Student: The target is a pentapeptide repeat-containing protein from Streptomyces.

Its sequence is: MDNQLPWLTSRASDVQTALQVLGRRLESSDEQALYLSRVDLRRAHLPIARLADANLRYTNFSRAWMVNVNLERSQLVDADLREARLERARMADADLRGAHLQGADLRQAVLRGADLRGANLSDARLDEADLEGVRTDGSTVWPDGHRPA

The starting minibinder is: SFEKILLGLSVISLAFSEYLSEEEYDEYLKEAHKLYRKLMRMRREGASIEEMLREFRRFFERMMRRFRRSLASEEARRLLYRHYRRMERAAR

Folding the sequences together gives this model.
């Protein structure tokens, strides 16, 4: 049973917030870091989205389509990424402490230098993922048969 | 630019999610993923921005027709077309 996160709010309001933030990026060349903390984006379709340096703490991305997403250096503390499609995602140096990654598809994802302390990767698919230099601790949960360096 | 077209697909798909049932959104996502793959292929083959925008328009209008009952409200239709036009302008 998934733990309910206290940040869950009305999806319609959260979707409108994300539309404003991402829509603004359509209209400008502004590359400043985005703030989308605590929003419900379950099952969002976000391939190739530029979310580098974004504040995404506590955000619900479960079952989201995030293939090739750029999450480099993003803040994903306690984010819900369960069953998210993260194939080829760029997540180098991302802060994933406490992130829920159960069942996520991370094949070929780049996690180099990411902070995985407290992250739960049970049942995640990590084939060909780059885990060089990740930070972990005793609370990090790995899928069966996987042991990081 | 091509990046704007793909960002537009994300924005538009998020907007559709607000009005579609879970089953309808599952169907929408299959079509959105097909468009994503076709756009990636078109980019590799040197297609112009206008060629890709025509393909996107075909997709967008098809989705508006396919889900017309769920999108019957004037508010929903206005919102979706607004995001489509934003993407189109940004891509050019």
């Amino acid at each position: 049973m998934d733990n309910q996160l206290p940040w869950l709010t009305s999806r319609a309001s959260d979707v409108q917030t994300a539309l404003q933030v991402l829509g603004r990026r359509l209209e400008s060349s502004d590359e400043q870091a985005l703030y989308l903390s605590r929003v419900d984006l379950r099952r969002a379709h976000l391939p190739i989205a530029r979310l580098a340096d974004a504040n995404l703490r506590y955000t619900n991305f479960s079952r989201a389509w995030m293939v090739n997403v750029n999450l480099e250096r993003s803040q994903l503390v306690d984010a819900d990424l369960r069953e998210a499609r993260l194939e080829r995602a760029r997540m180098a140096d991302a802060d994933l402490r406490g992130a829920h990654l159960q069942g996520a598809d991370l094949r070929q994802a780049v996690l180099r230098g990411a902070d995985l302390r407290g992250a739960n990767l049970s049942d995640a698919r990590l084939d060909e993922a780059d885990l060089e230099g990740v930070r972990t601790d005793g609370s990090t949960v790995w899928p069966d048969g996987h042991r990081p360096a | 630019s091509f990046e704007k077209i793909l960002l537009g697909l994300s924005v538009i798909s998020l907007a559709f999610s607000e009005y579609l049932s879970e089953e309808e959104y599952d169907e929408y996502l299959k079509e959105a993923h097909k468009l994503y793959r076709k756009l990636m292929r078109m980019r590799r083959e040197g297609a112009s921005i206008e060629e890709m925008l025509r393909e996107f328009r075909r997709f967008f209008e098809r989705m508006m027709r396919r889900f017309r009952r769920s999108l019957a409200s004037e508010e929903a239709r206005r919102l979706l077309y607004r995001h489509y036009r934003r993407m189109e302008r940004a891509a050019r």

Tutor: Every structure and outcome we discuss is a computed prediction, plausible but untested by experiment.

Student: What happens if the binder takes glutamate 22 to glutamine and aspartate 26 to threonine?

Tutor: The design ranks far worse than the start, which remains the incumbent. Both acids sit on the binder's second helix and form salt bridges with the target's Arg43. With neutral replacements, no reliable binding arrangement emerges. Losing charge pairing is a likely cause, though the two mutations can't be separated.

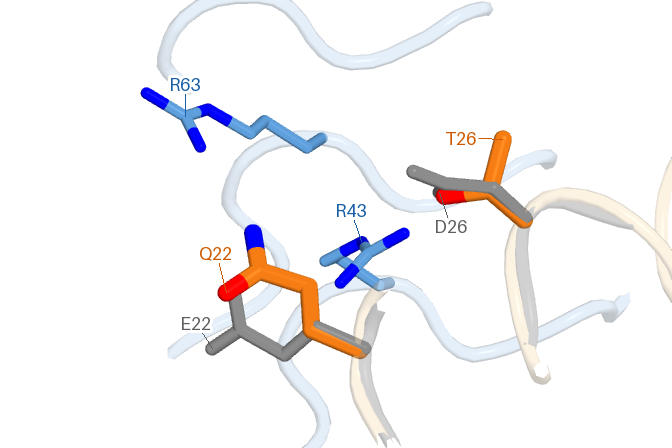
Glutamate 22 to glutamine and aspartate 26 to threonine, overlaid on the earlier pose, with old side chains gray, new ones orange, and target Arg43 and Arg63 blue. Only one of the repeated predictions is pictured each time, with dashes for its possible hydrogen bonds; some don't hold up in repeat predictions, and the text doesn't count them.

Student: How about serine 13 to tyrosine with histidine 33 to asparagine?

Tutor: That also ranks far worse. The binder's Ser13, on the first helix, only grazes target His45, while its His33, on the second, rests against target Trp65. The mutant can't be placed with confidence. Tyrosine may crowd the interface, or asparagine may cover the tryptophan ring poorly.

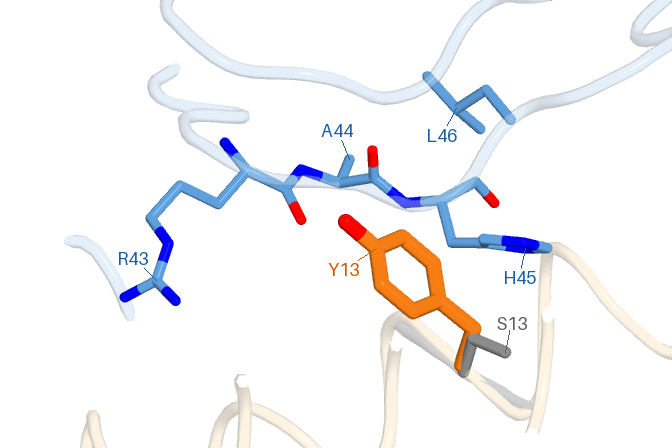
Serine 13 to tyrosine, overlaid on the earlier pose near target Arg43, Ala44, His45 and Leu46.

Student: And glutamate 22 to aspartate by itself?

Tutor: It ranks about the same, so the incumbent stays. The shorter acid keeps the salt bridge to target Arg43 and adds a backbone hydrogen bond with it, while binder His33 gains a hydrogen bond to target Trp65. In this setting, either acid seems adequate.

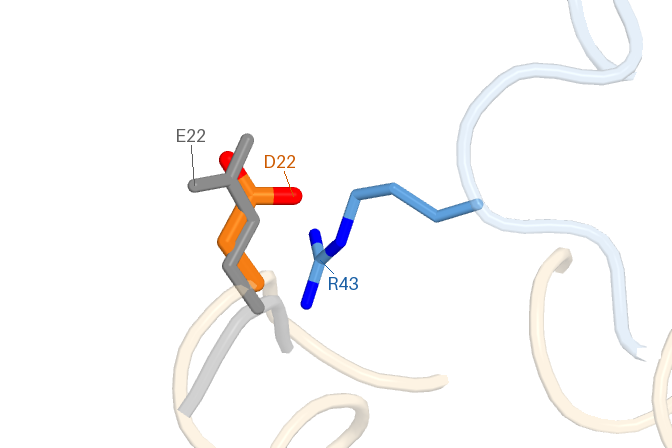
Glutamate 22 to aspartate, beside target Arg43.

Student: What does leucine 14 to tryptophan do?

Tutor: The design ranks worse. Leu14, on the binder's first helix, nestles against the target's Val15, Leu19 and Leu41. With tryptophan, the binder's position becomes uncertain. Both side chains are hydrophobic, so the trouble is probably fitting a broad, rigid ring into space that suits leucine.

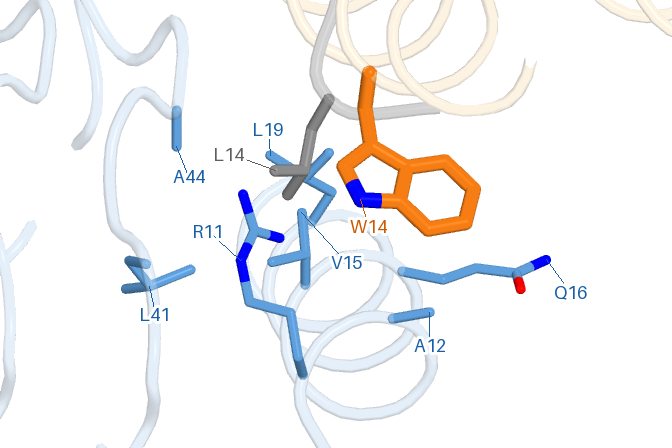
Leucine 14 to tryptophan, among target residues including Val15, Leu19 and Leu41.

Student: Suppose we combine histidine 33 to glutamate with arginine 86 to alanine?

Tutor: This ranks better and becomes the incumbent. Binder Glu33 still lies against target Trp65 and adds a salt bridge to target Arg85. On the fourth helix, binder Arg86 has contacts that alanine gives up: packing and a backbone hydrogen bond with target Gly23, and a salt bridge with target Glu27. Ala86 merely brushes the target's Leu26 and Glu27.

Elsewhere, binder Leu9 gains contact with target Pro47, binder Ser10 loses its hydrogen bond to the target's His45 backbone, and binder Arg37 ends up near the similarly charged target Arg85. The new salt bridge may outweigh the costs, but neither mutation is tested alone.

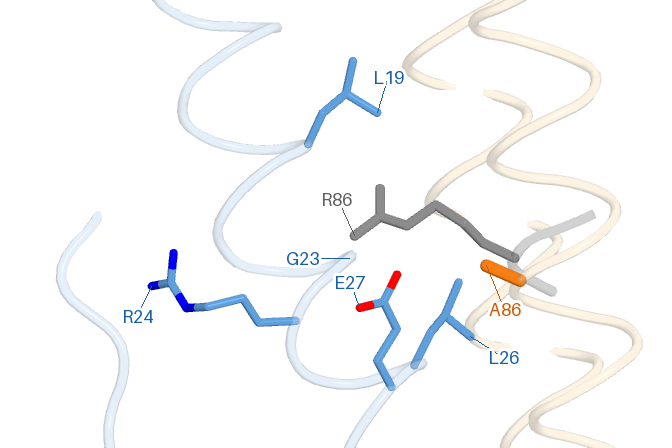
Arginine 86 to alanine, near target Gly23, Leu26 and Glu27.

Student: With those in place, what about glutamate 18 to leucine?

Tutor: It ranks better, and the leucine is carried forward. Glu18, on the binder's first helix, touches target Val15 and hydrogen bonds to target Gln16. Leucine trades that bond for packing along the target helix at Ala12, Val15 and Gln16. This partly nonpolar patch plausibly prefers a hydrocarbon side chain to a charge that must shed water. Binder Glu33 also gains a hydrogen bond to target Trp65.

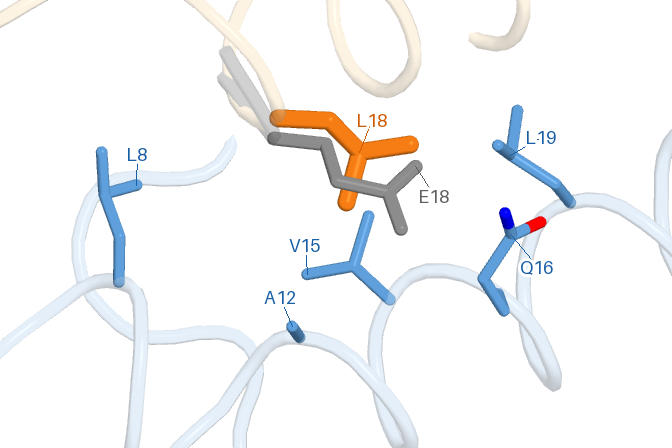
Glutamate 18 to leucine, beside target Ala12, Val15 and Gln16.

Student: How does serine 10 to threonine fare alongside glutamate 22 to aspartate?

Tutor: The pair ranks far worse. In the incumbent's first helix, Ser10 fits against target Leu46 and Ile48 and hydrogen bonds to the latter's backbone. Threonine keeps only the Leu46 contact. Binder Asp22 retains the salt bridge to target Arg43 but loses glutamate's contact with target Trp7, and binder Leu14 parts from target Leu46. Threonine's extra methyl may disturb a tight spot, with the shorter acid adding to the cost.

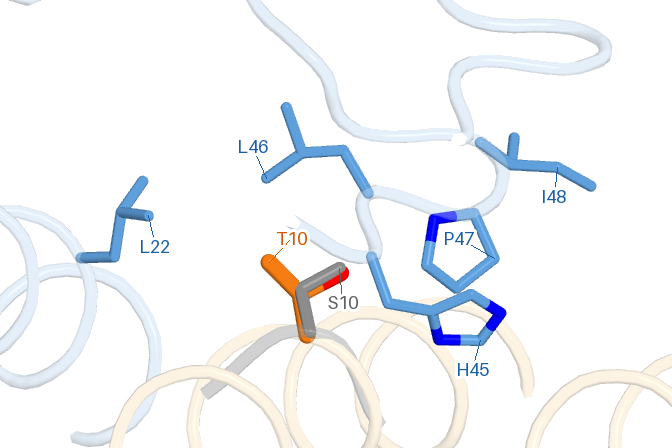
Serine 10 to threonine, near target Leu46, Pro47 and Ile48.

Student: What about serine 10 to arginine alone?

Tutor: That design ranks far worse too. A small residue tucked against the target's loop at Leu46 and Ile48 becomes long and charged, and the prediction no longer settles on a placement. There is probably too little room so close to the target backbone.

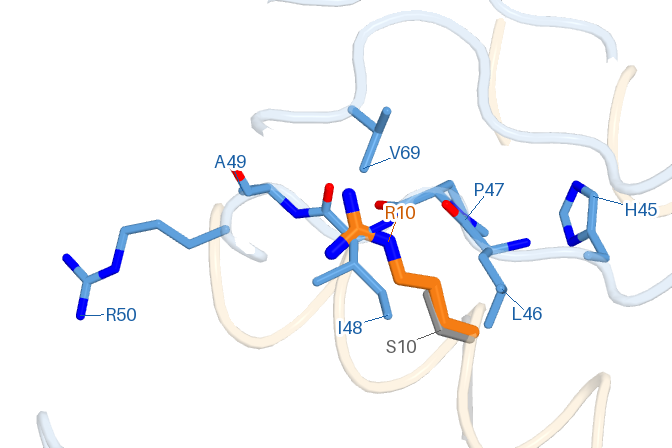
Serine 10 to arginine, overlaid on the earlier pose near target Leu46, Ile48 and Arg50.

Student: And glutamate 61 to arginine?

Tutor: The ranking is essentially unchanged, and the mutation isn't kept. Position 61, on the binder's third helix, makes no consistent target contact with either side chain, which probably explains why reversing its charge matters little. Binder Leu7 loses contact with target Leu22 without evident cost.

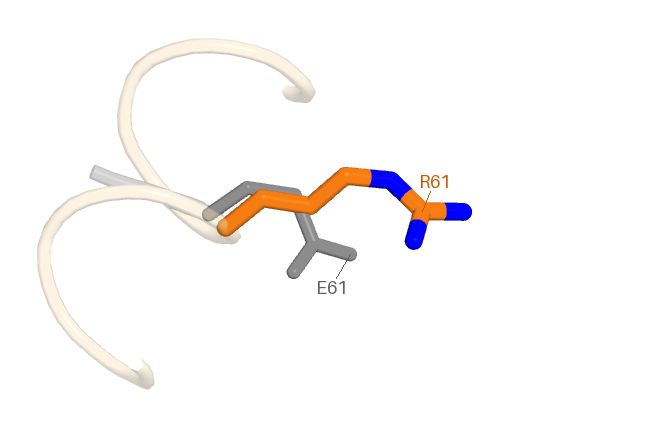
Glutamate 61 to arginine, with no target residue near enough to show.

Student: What comes of leucine 20 to proline plus glutamate 22 to alanine?

Tutor: Together they rank far worse. Leu20, in a binder loop, only skims target Leu8, whereas binder Glu22 engages the target's Trp7 and Arg43. Neither replacement holds a stable contact. Binder Ser13 also loses a hydrogen bond to target His45, and binder Leu18 leaves target Gln16. The missing salt bridge could be responsible, as could proline's constraint on the loop.

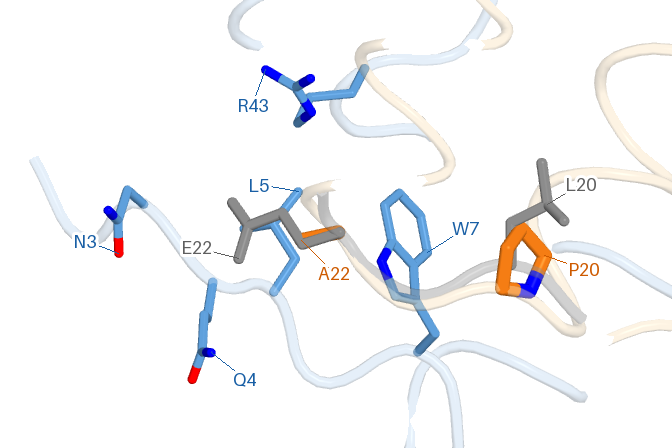
Leucine 20 to proline and glutamate 22 to alanine, with target residues including Trp7 and Arg43.

Student: How does glutamate 22 to aspartate do alone on the present incumbent?

Tutor: Here it ranks worse. Aspartate again makes a salt bridge and a backbone hydrogen bond with target Arg43, but lacks the contact glutamate now has with target Trp7. Binder Leu14 loses target Leu46, and binder Glu33 loses its hydrogen bond to target Trp65, although binder Glu3 gains packing against target Arg50. Glutamate's extra reach seems to matter now, so a mutation that is neutral in one design can be costly in another.

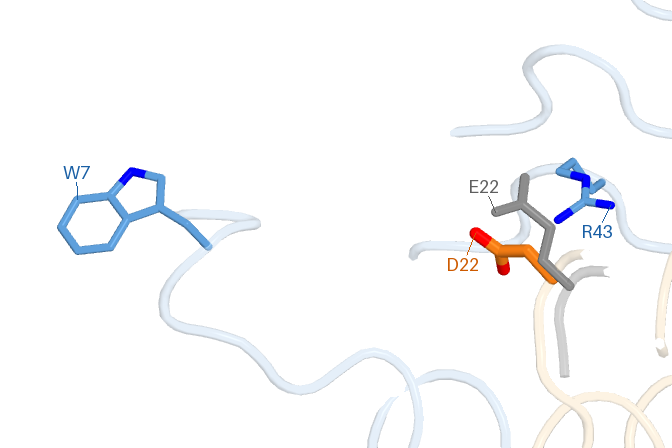
Glutamate 22 to aspartate, beside target Trp7 and Arg43.

Student: What about leucine 7 to asparagine with leucine 18 to phenylalanine?

Tutor: The result ranks far worse. On the binder's first helix, Leu7 contacts the target's Leu22, Arg25, Leu26 and Ile48, while binder Leu18 covers the patch around target Val15. The mutant has no dependable pose. Asparagine puts a polar amide in largely greasy surroundings, and phenylalanine may be too bulky; either could explain it.

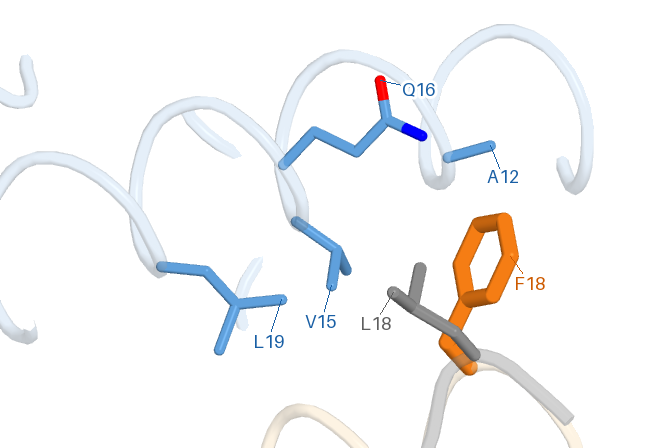
Leucine 18 to phenylalanine, near target Ala12, Val15, Gln16 and Leu19.

Student: And tyrosine 25 to lysine with glutamate 33 to tryptophan?

Tutor: Against the incumbent, it ranks far worse. Tyr25, on the binder's second helix, leans on target Arg43 and hydrogen bonds to the target backbone at Arg43 and His45. Binder Glu33 engages target Trp65 and Arg85. The new contacts are too uncertain to read, but lysine may be repelled by Arg43, and tryptophan cannot form a salt bridge with Arg85.

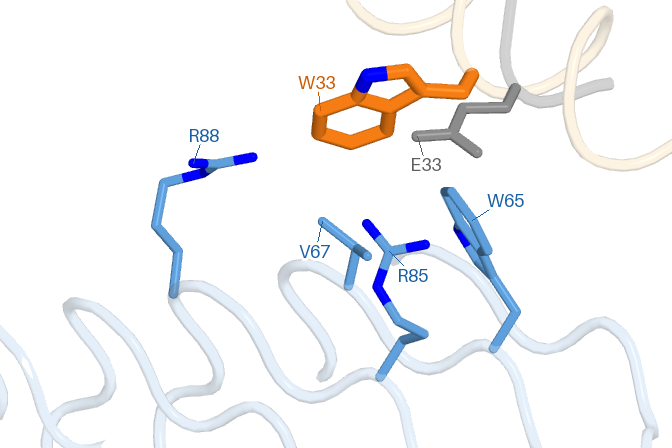
Glutamate 33 to tryptophan, near target Trp65, Val67, Arg85 and Arg88.

Student: How about serine 10 to aspartate together with tyrosine 25 to phenylalanine?

Tutor: This one ranks far worse, with no trustworthy placement. Aspartate would bring a charge to where serine hydrogen bonds with the target's Ile48 backbone, amid nonpolar side chains. Phenylalanine keeps tyrosine's ring but lacks its hydrogen-bonding hydroxyl. The other results at binder position 10 make aspartate a suspect, without isolating it.

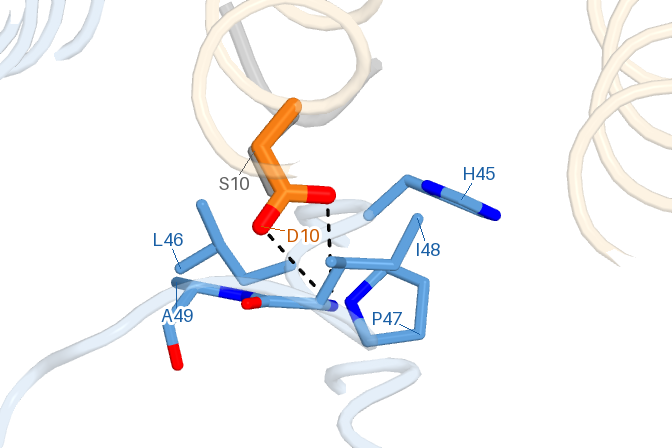
Serine 10 to aspartate, beside the target stretch from His45 to Ala49.

Student: What does glutamate 33 to arginine do?

Tutor: It makes the design rank far worse. Arginine still rests on target Trp65, but the hydrogen bond to that residue and the salt bridge to target Arg85 disappear. Binder Leu9 also loses target Pro47, and binder Ser13 its hydrogen bond to target His45. Touching the tryptophan appears insufficient, and the nearby Arg85 probably favors a negative partner.

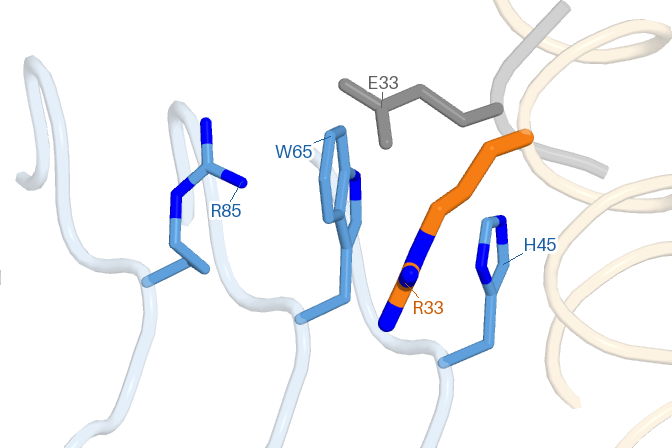
Glutamate 33 to arginine, near target His45, Trp65 and Arg85.

Student: And tyrosine 25 to aspartate with leucine 29 to glutamine?

Tutor: This design ranks far better and replaces the incumbent. Binder Asp25 exchanges tyrosine's hydrogen bonds to the target backbone for a salt bridge with target Arg43, plus a hydrogen bond and packing with target His45. One turn along the second helix, Gln29 lies against target Trp65 in place of leucine's contact with target His45.

The whole pose shifts. Binder Val11 reaches target Gly23, binder Ser13 meets target Pro47, and binder Leu14 forms a backbone-to-backbone hydrogen bond with target His45. Meanwhile, binder Leu7 leaves target Leu22, and binder Leu9 leaves target His45 and Pro47. A smaller, acidic residue may let the binder settle against this arginine-bearing loop, but the credit belongs to the pair.

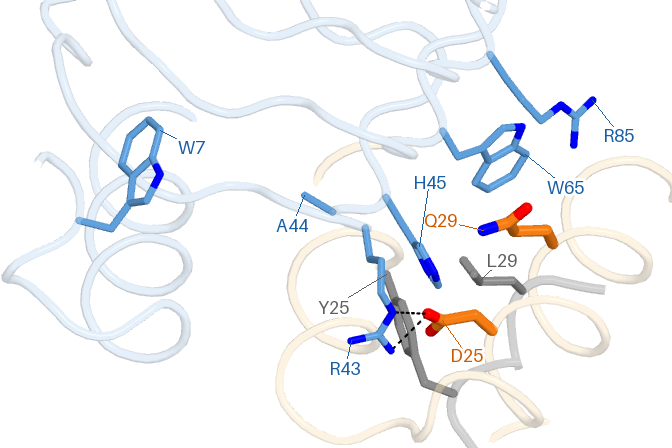
Tyrosine 25 to aspartate and leucine 29 to glutamine, with target residues including Arg43, His45 and Trp65.

Student: Which design is best overall?

Tutor: That one, which ranks far better than the start and has a confidently predicted interface. It carries glutamate 18 to leucine, tyrosine 25 to aspartate, leucine 29 to glutamine, histidine 33 to glutamate and arginine 86 to alanine.

Its sequence is: SFEKILLGLSVISLAFSLYLSEEEDDEYQKEAEKLYRKLMRMRREGASIEEMLREFRRFFERMMRRFRRSLASEEARRLLYRHYRAMERAAR

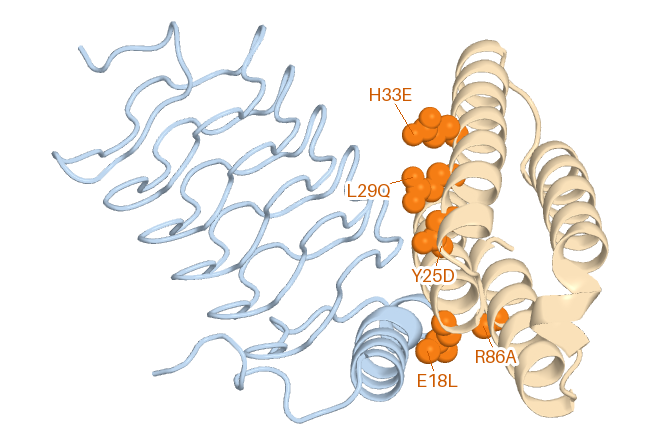
The final complex, with the target pale blue, the binder pale orange, and side chains that differ from the start as orange spheres.

Student: So what does this target want from a binder?

Tutor: The predictions favor a first helix with aliphatic side chains: Leu7, Val11, Leu14 and Leu18 cover the target's helical face around Val15, Leu19, Leu22 and Leu26. They also favor a small serine at binder position 10, which in the final pose hydrogen bonds to the target's Pro47 backbone.

On the second helix, they favor acids facing arginines. Binder Glu22 pairs with target Arg43 and Arg63, binder Asp25 with target Arg43, and binder Glu33 with target Arg85. The binder's Gln29, introduced together with Asp25, joins Glu33 against target Trp65.

They argue against tryptophan at binder position 14, arginine at 10 or 33, and shortening Glu22. Neutralizing position 22, making position 7 polar, or placing aromatic rings at 13 or 18 also looks unfavorable, though that evidence comes only from paired mutations.